# Fitting a helical minibinder to a LURP-one-related protein

This site on a LURP-one-related family protein from Bacillota posed a mixed chemical problem. Its loops and strands presented phenylalanines and leucines close to charged side chains and exposed backbone, so a binder had to cover greasy surface without stranding polar groups.

Target sequence: MKYLMKQKFFSFKQDFYIKNAHGQEAYFVDAEFFTIGFKCKLYDMQNHLKYAIREKLFTLLSDYYIYDANGEEYAIVNQKFTFFKLKINVSSRIGNVSVEGDFFDWNYSIYVNNQLAAVVSRELFTFTDTYTVDVTHEDEAFILSLVCIIDNIIDKRRNNN

Starting binder sequence: SRERRKAELVELVLKLKSEIYGVMNKISAVGEKLEEDPDNEAAKREMAYLLGILAQLTAQFQAAAAEYERLN

Folding the sequences together gives this model.
Amino acid sequence: MKYLMKQKFFSFKQDFYIKNAHGQEAYFVDAEFFTIGFKCKLYDMQNHLKYAIREKLFTLLSDYYIYDANGEEYAIVNQKFTFFKLKINVSSRIGNVSVEGDFFDWNYSIYVNNQLAAVVSRELFTFTDTYTVDVTHEDEAFILSLVCIIDNIIDKRRNNN
Amino acid sequence: SRERRKAELVELVLKLKSEIYGVMNKISAVGEKLEEDPDNEAAKREMAYLLGILAQLTAQFQAAAAEYERLN
Repeated sequence: MKYLMKQKFFSFKQDFYIKNAHGQEAYFVDAEFFTIGFKCKLYDMQNHLKYAIREKLFTLLSDYYIYDANGEEYAIVNQKFTFFKLKINVSSRIGNVSVEGDFFDWNYSIYVNNQLAAVVSRELFTFTDTYTVDVTHEDEAFILSLVCIIDNIIDKRRNNN
Repeated sequence: SRERRKAELVELVLKLKSEIYGVMNKISAVGEKLEEDPDNEAAKREMAYLLGILAQLTAQFQAAAAEYERLN
């Protein structure tokens, strides 16, 4: 299913909704801004917690932890700076997850066990700071949690220019 | 106090990470110049300088993080 998100979303320091392509609210992101490091929770529209995200601030390139609704570790997102480029690595309960493409330009793909799970793209014909997430993976909330983390990473890197 | 020092270390770590991200952005930009012209001697010198700054900031971050862990 296709979702719409705003670039630099977490720079506005407020809760927000992830909307589907029809403009309907699909997920609620409950972000906490007075904590040490990035912290948020992703809910469905029935107020069921899907995933909780927590940044580990005291790593040089922050690690991000994704916890399931039971509070158990579901995935870890790592950053690596090699060959003068930032790379994102994900280890998860469901297997290997990879992020490929130019995520700093909101043009990337997410793969789960070598199968396409999402395509993130900036719309070339819009003048808004929006991007689309076309999710093909069954656990859409997990994929959207990864996209929230990547957006936070982009925001931190761009705001320090 | 212990808690005051921990708060100071959080602020220091946030500042160091911001500076590190800025240096990494500059390194990426110079890296693009070198991809297009590998013989650009000015860009090579700038890269060496930036890598030196990154190493220094990394060491400062690691020291601050280690002190924070000792206070926990």

The 72-residue binder met the target with two helices. In each round, a script mutated the baseline, the best design so far. All structures and effects on binding described here were predicted by computation, not measured.

## Round 1

Mutating glycine 22 to aspartate and alanine 65 to phenylalanine decreased predicted affinity. On the first helix, position 22 only grazed target Asn160 in either form. On the second, Phe65 packed against target Phe58, which alanine had hardly reached, but binder Val10 lost its contact with that ring. The added bulk may have merely traded one contact for another.

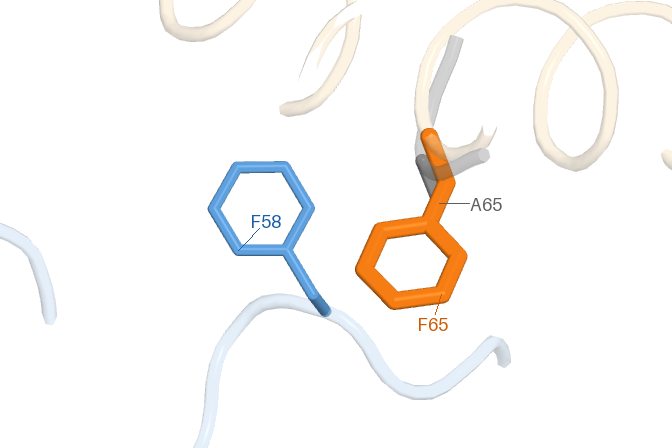
Alanine 65 to phenylalanine beside target Phe58, with the old side chain gray, the new one orange and the target blue. Each close-up shows one of several predicted models, with close polar atoms joined by dashes; the description keeps to bonds found in a majority of the models.

## Round 2

Predicted affinity decreased with glycine 22 to serine and phenylalanine 61 to serine. Binder Phe61 had covered the target loop at Phe58, Thr59 and Leu60, whereas serine only brushed Leu60. Ser22 stayed marginal. Contacts gained elsewhere apparently could not replace the ring's broad nonpolar surface.

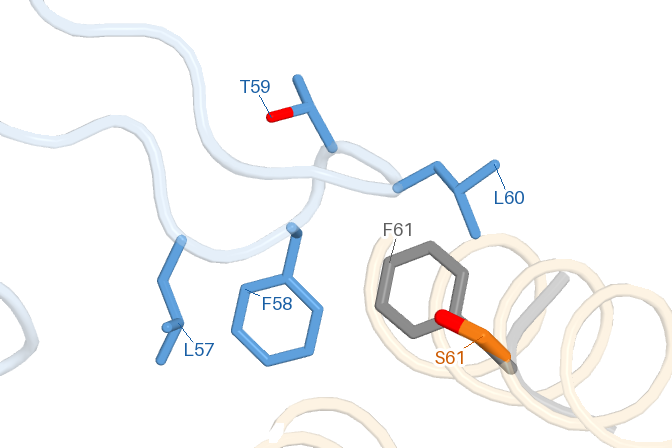
Phenylalanine 61 to serine beside target Phe58, Thr59 and Leu60.

## Round 3

Isoleucine 27 to leucine and glycine 31 to alanine increased predicted affinity, and both were carried forward. Leu27 lay against target Phe81 and Phe84, as isoleucine had, while Ala31 turned a glancing contact with Phe84 into packing. Binder Thr58 lost touch with target Leu60. Alanine's extra methyl group and preference for helices could explain the gain, though neither mutation was tested alone.

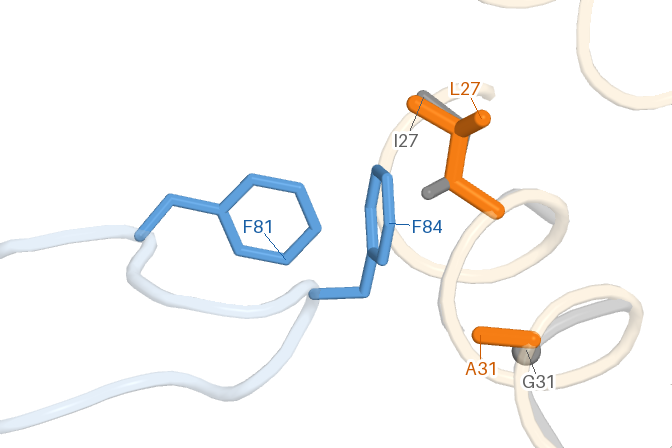
Isoleucine 27 to leucine and glycine 31 to alanine beside target Phe81 and Phe84.

## Round 4

Changing phenylalanine 61 to isoleucine and tyrosine 68 to valine sharply decreased predicted affinity. Val68 still reached target Phe58, but Ile61 lost that contact and only skimmed target Thr59 and Leu60. Hydrophobicity alone seemed insufficient here, perhaps because short, branched side chains cover less of the loop than rings do.

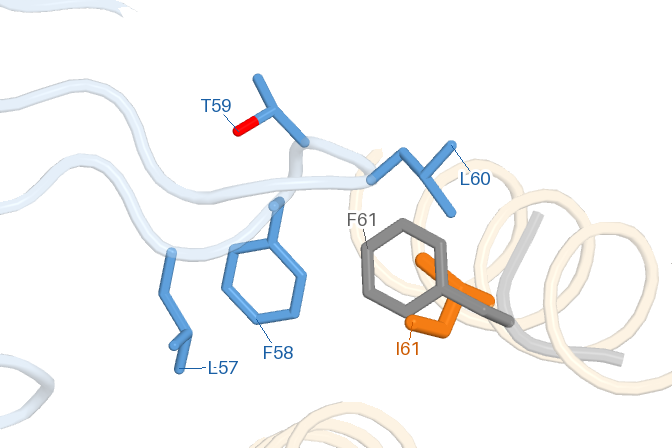
Phenylalanine 61 to isoleucine beside target Phe58, Thr59 and Leu60.

## Round 5

With leucine 9 to tyrosine and serine 28 to asparagine, predicted affinity decreased. Position 9 had no stable target contact either way, and Asn28 kept serine's hydrogen bond to the backbone of target Phe84. Contacts elsewhere were both gained and lost, leaving no clear explanation.

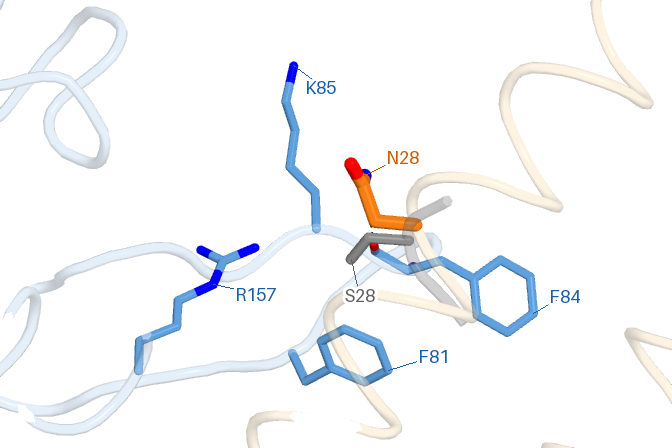
Serine 28 to asparagine beside target Phe81, Phe84, Lys85 and Arg157.

## Round 6

Mutating methionine 24 to glutamine and leucine 27 to isoleucine increased predicted affinity, giving a new baseline. Met24 had rested against target Leu61 and Phe81. Gln24 gave up Leu61 but kept Phe81 and hydrogen-bonded to target Arg157, suggesting that its methylene groups and amide tip suited this boundary between nonpolar and charged surface. The restored Ile27 still contacted target Phe81 and Phe84, and binder Thr58 regained target Leu60.

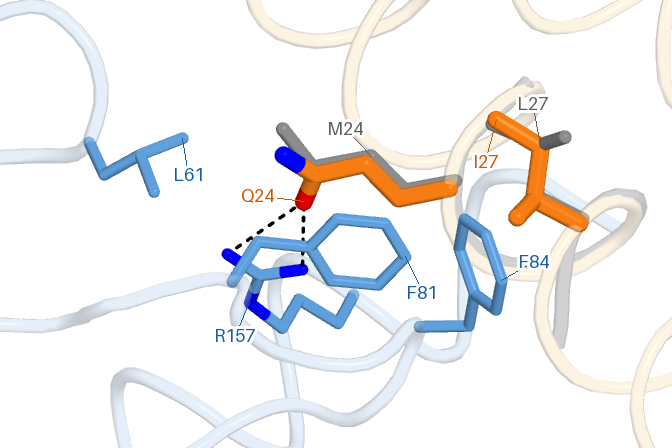
Methionine 24 to glutamine and leucine 27 to isoleucine among target Leu61, Phe81, Phe84 and Arg157.

## Round 7

Glutamine 24 to phenylalanine and tyrosine 68 to phenylalanine brought a large decrease in predicted affinity. Phe24 packed against target Leu61 and Phe81 but could not hydrogen-bond to Arg157, while Phe68 stayed on target Phe58. Losing the amide was a plausible cause, even though binder Asn25 gained a bond to that arginine.

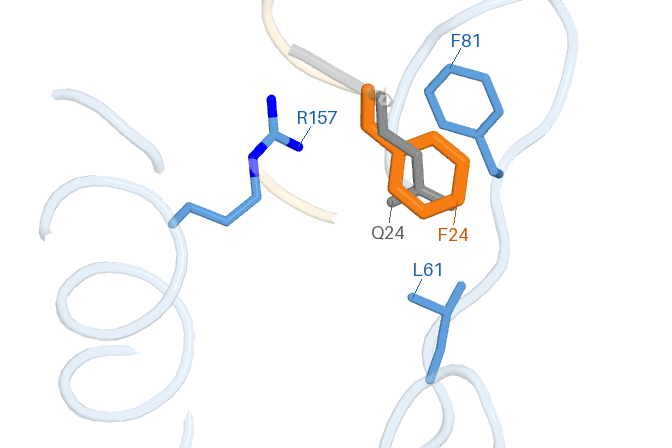
Glutamine 24 to phenylalanine beside target Leu61, Phe81 and Arg157.

## Round 8

Predicted affinity decreased after mutating methionine 47 to proline and alanine 65 to tyrosine. Pro47 preserved contact with target Phe84, and Tyr65 added packing against target Phe58, so the contacts did not explain the loss. Proline, which lacks a backbone amide hydrogen, may have strained the second helix, or a ring at position 65 may have fitted poorly.

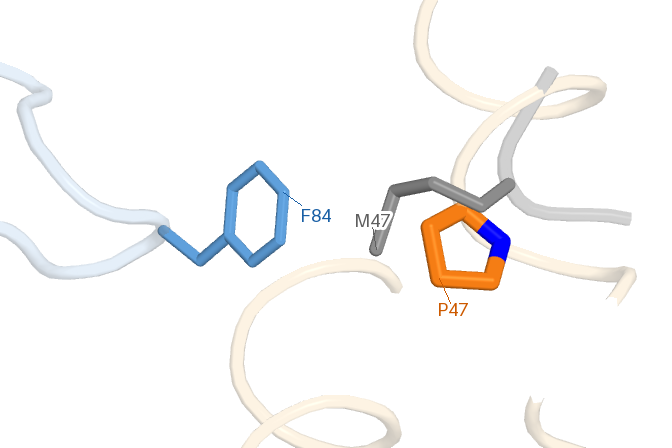
Methionine 47 to proline beside target Phe84.

## Round 9

Leucine 14 to histidine and serine 18 to glycine left predicted affinity essentially unchanged, and the baseline was kept. His14 took over leucine's packing against target Leu57, while Gly18 lost the hydrogen bond to target Asn160. That bond, near the end of the target chain, probably contributed little.

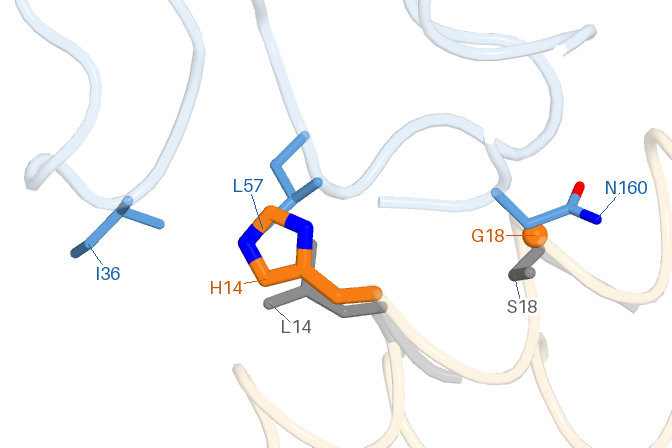
Leucine 14 to histidine and serine 18 to glycine with target Ile36, Leu57 and Asn160.

## Round 10

Mutating serine 18 to aspartate and glutamine 24 to aspartate greatly decreased predicted affinity. The old residues had hydrogen-bonded to target Asn160 and Arg157, respectively, but the variant could not be placed reliably. Although a negative charge might seem suited to arginine, aspartate is shorter than glutamine, less favorable in helices and probably costly to bury beside target Phe81.

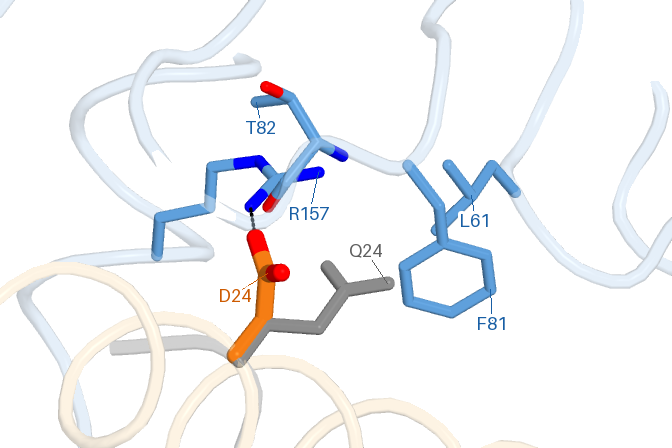
Glutamine 24 to aspartate with target Leu61, Phe81 and Arg157.

## Round 11

Predicted affinity increased with alanine 42 to aspartate and threonine 58 to tyrosine, and both entered the baseline. Position 42 made no lasting target contact before or after. Tyr58 packed against target Leu60 as threonine had, presumably offering it a broader face. Binder Leu54 also gained contact with target Phe81, and binder Tyr21 hydrogen-bonded to the backbone of target Leu61. An indirect contribution from Asp42 remained possible.

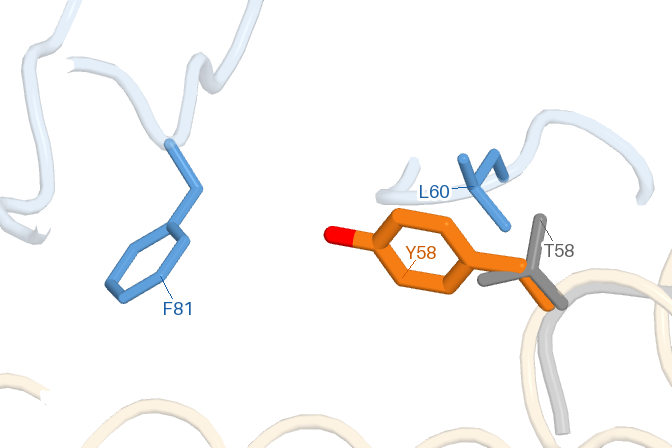
Threonine 58 to tyrosine beside target Leu60 and Phe81.

## Round 12

Tyrosine 21 to aspartate and phenylalanine 61 to methionine decreased predicted affinity steeply. No dependable model of the complex emerged. Tyr21 had linked the target's Leu61 backbone with its helical Lys156 and Arg157, and Phe61 had covered the target loop around Thr59. Removing both rings probably weakened two supports at once.

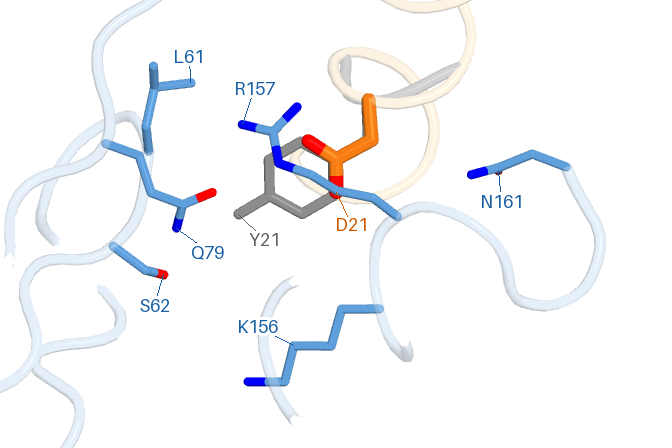
Tyrosine 21 to aspartate, laid onto the earlier design's pose, near target Leu61, Lys156 and Arg157.

## Round 13

With valine 13 to leucine and glutamine 24 to isoleucine, predicted affinity decreased greatly. The binder's placement became uncertain, leaving the new contacts unknown. Val13 had fitted against target Leu57 and Phe58, where leucine may have been too long, and isoleucine had no polar tip to offer target Arg157.

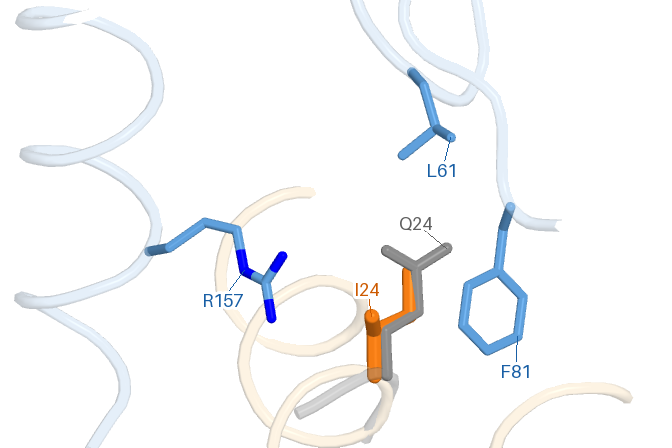
Glutamine 24 to isoleucine with target Leu61, Phe81 and Arg157.

## Round 14

Changing leucine 54 to methionine and tyrosine 58 to leucine decreased predicted affinity. The flexible Met54 did not keep leucine's contact with target Phe81, although Leu58 still met target Leu60. Binder Tyr21 lost its bond to the target backbone, and binder Leu51 its packing against target Phe84, suggesting a generally looser fit.

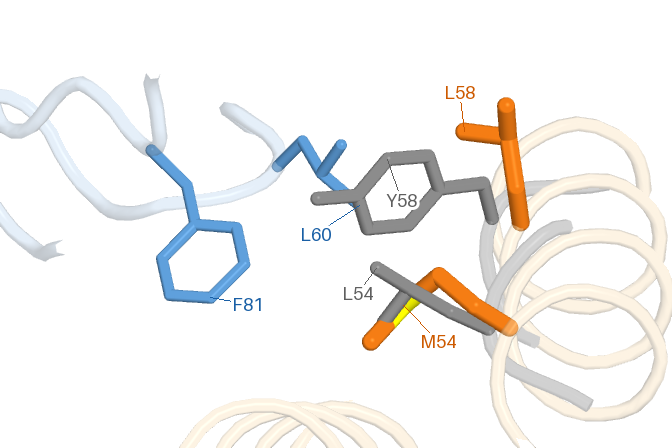
Leucine 54 to methionine and tyrosine 58 to leucine beside target Leu60 and Phe81.

## Round 15

Glutamine 24 to serine and leucine 54 to serine produced a large decrease in predicted affinity. The variant had no trustworthy bound arrangement. Both old side chains had touched target Phe81, one from each helix, and serines were probably too small and polar to cover that ring or bridge to target Arg157.

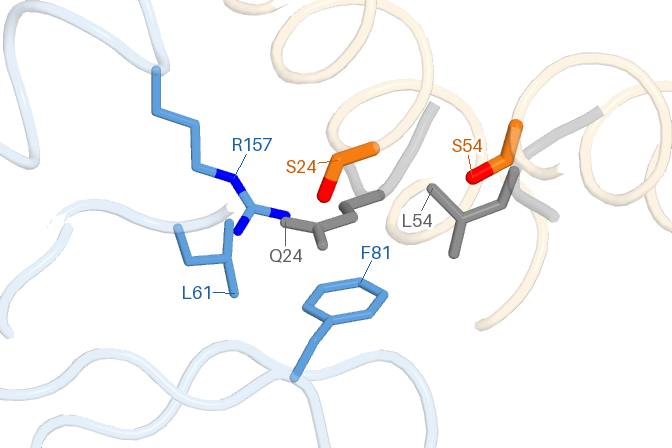
Glutamine 24 to serine and leucine 54 to serine with target Leu61, Phe81 and Arg157.

## Round 16

Mutating serine 18 to histidine and glutamine 24 to tyrosine sharply decreased predicted affinity. Ser18 had no persistent contact in this baseline, whereas His18 packed against and hydrogen-bonded to target Asn160. Tyr24 touched target Leu61 and Phe81 but lost the bond to Arg157, and binder Leu51 and Leu54 lost their packing. As in round 7, a ring seemed a poor substitute for the amide.

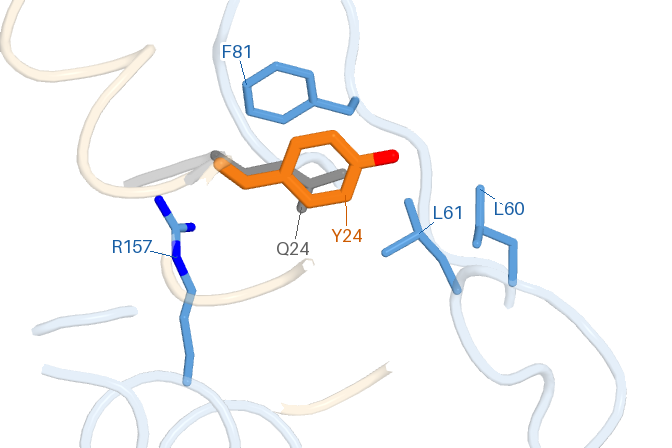
Glutamine 24 to tyrosine beside target Leu60, Leu61, Phe81 and Arg157.

## Round 17

After tyrosine 21 to arginine and phenylalanine 61 to tyrosine, predicted affinity decreased. Arg21 stayed against target Lys156 and Arg157 but bonded to the backbone of target Asn161 instead of Leu61. Tyr61 hydrogen-bonded to the backbone of target Phe58, Thr59 and Leu60, while packing only against Leu60. Repulsion between positive charges and reduced packing may have outweighed the new bonds.

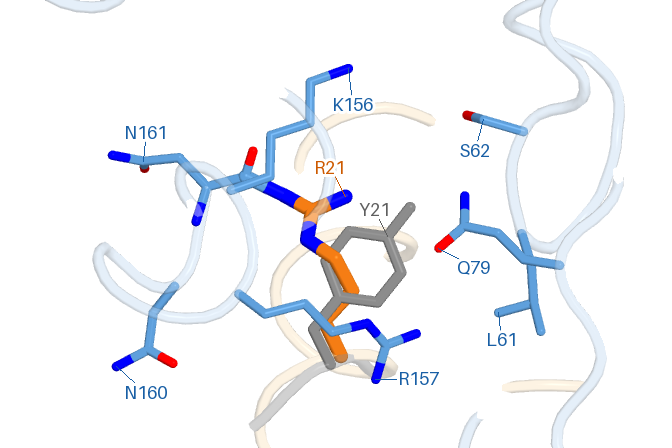
Tyrosine 21 to arginine among target Leu61, Lys156, Arg157 and Asn161.

## Round 18

Lysine 17 to arginine and glutamine 24 to aspartate decreased predicted affinity greatly. The complex could not be modelled with confidence. Lys17 had hydrogen-bonded to target Ser62 and the backbone of target Leu57 and Thr59, an arrangement that arginine's wider tip might not fit. However, Asp24 had also accompanied a large loss in round 10, so arginine's own effect remained unclear.

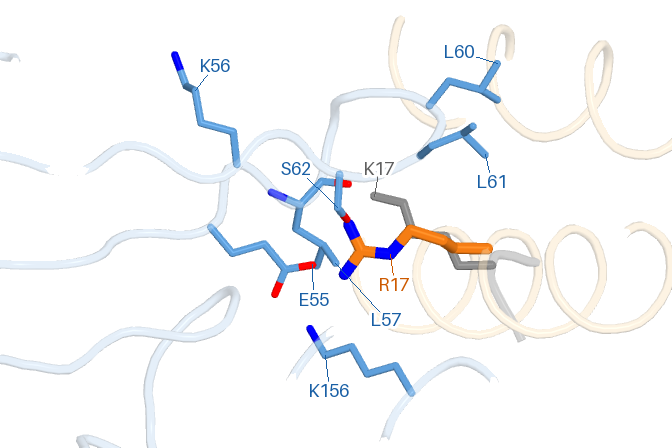
Lysine 17 to arginine, laid onto the earlier design's pose, near target Leu57, Leu60 and Ser62.

## What the predictions favored

The best design came from round 11, with predicted affinity far above the start and a confidently modelled interface. It carried methionine 24 to glutamine, glycine 31 to alanine, alanine 42 to aspartate and threonine 58 to tyrosine.

Final binder sequence: SRERRKAELVELVLKLKSEIYGVQNKISAVAEKLEEDPDNEDAKREMAYLLGILAQLYAQFQAAAAEYERLN

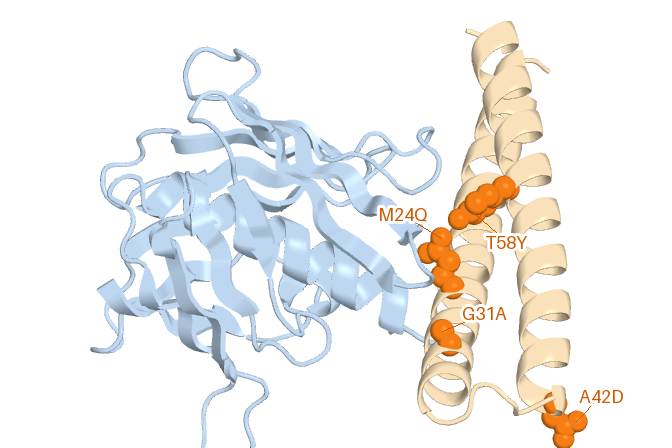
The final complex, with the target pale blue, the binder pale orange and side chains that differ from the start as orange spheres.

Because mutations came in pairs, preferences at single positions were inferences. The predictions favored nonpolar cover for two target patches. The loop from Leu57 to Leu60 was met by binder Val10, Val13, Leu14 and Tyr68, with tyrosine preferred at 58 and phenylalanine at 61. Target Phe81 and Phe84 were covered by binder Ile27, Ala31, Met47, Leu51 and Leu54.

Polar contacts came from the first helix. Binder Lys17 and Tyr21 held the target's loop backbone, and binder Asn25 and Ser28 bonded to the backbone of target Arg157 and Phe84. Position 24 favored glutamine, a neutral amide long enough to lie on target Phe81 and reach Arg157. Every variant that replaced it showed a large decrease in predicted affinity.

Binder positions 14 and 18 appeared more forgiving. The predictions argued against charge at 21 or 24, rings at 24 or 65, small polar residues at 54 or 61, proline at 47, and giving up nonpolar packing for extra hydrogen bonds.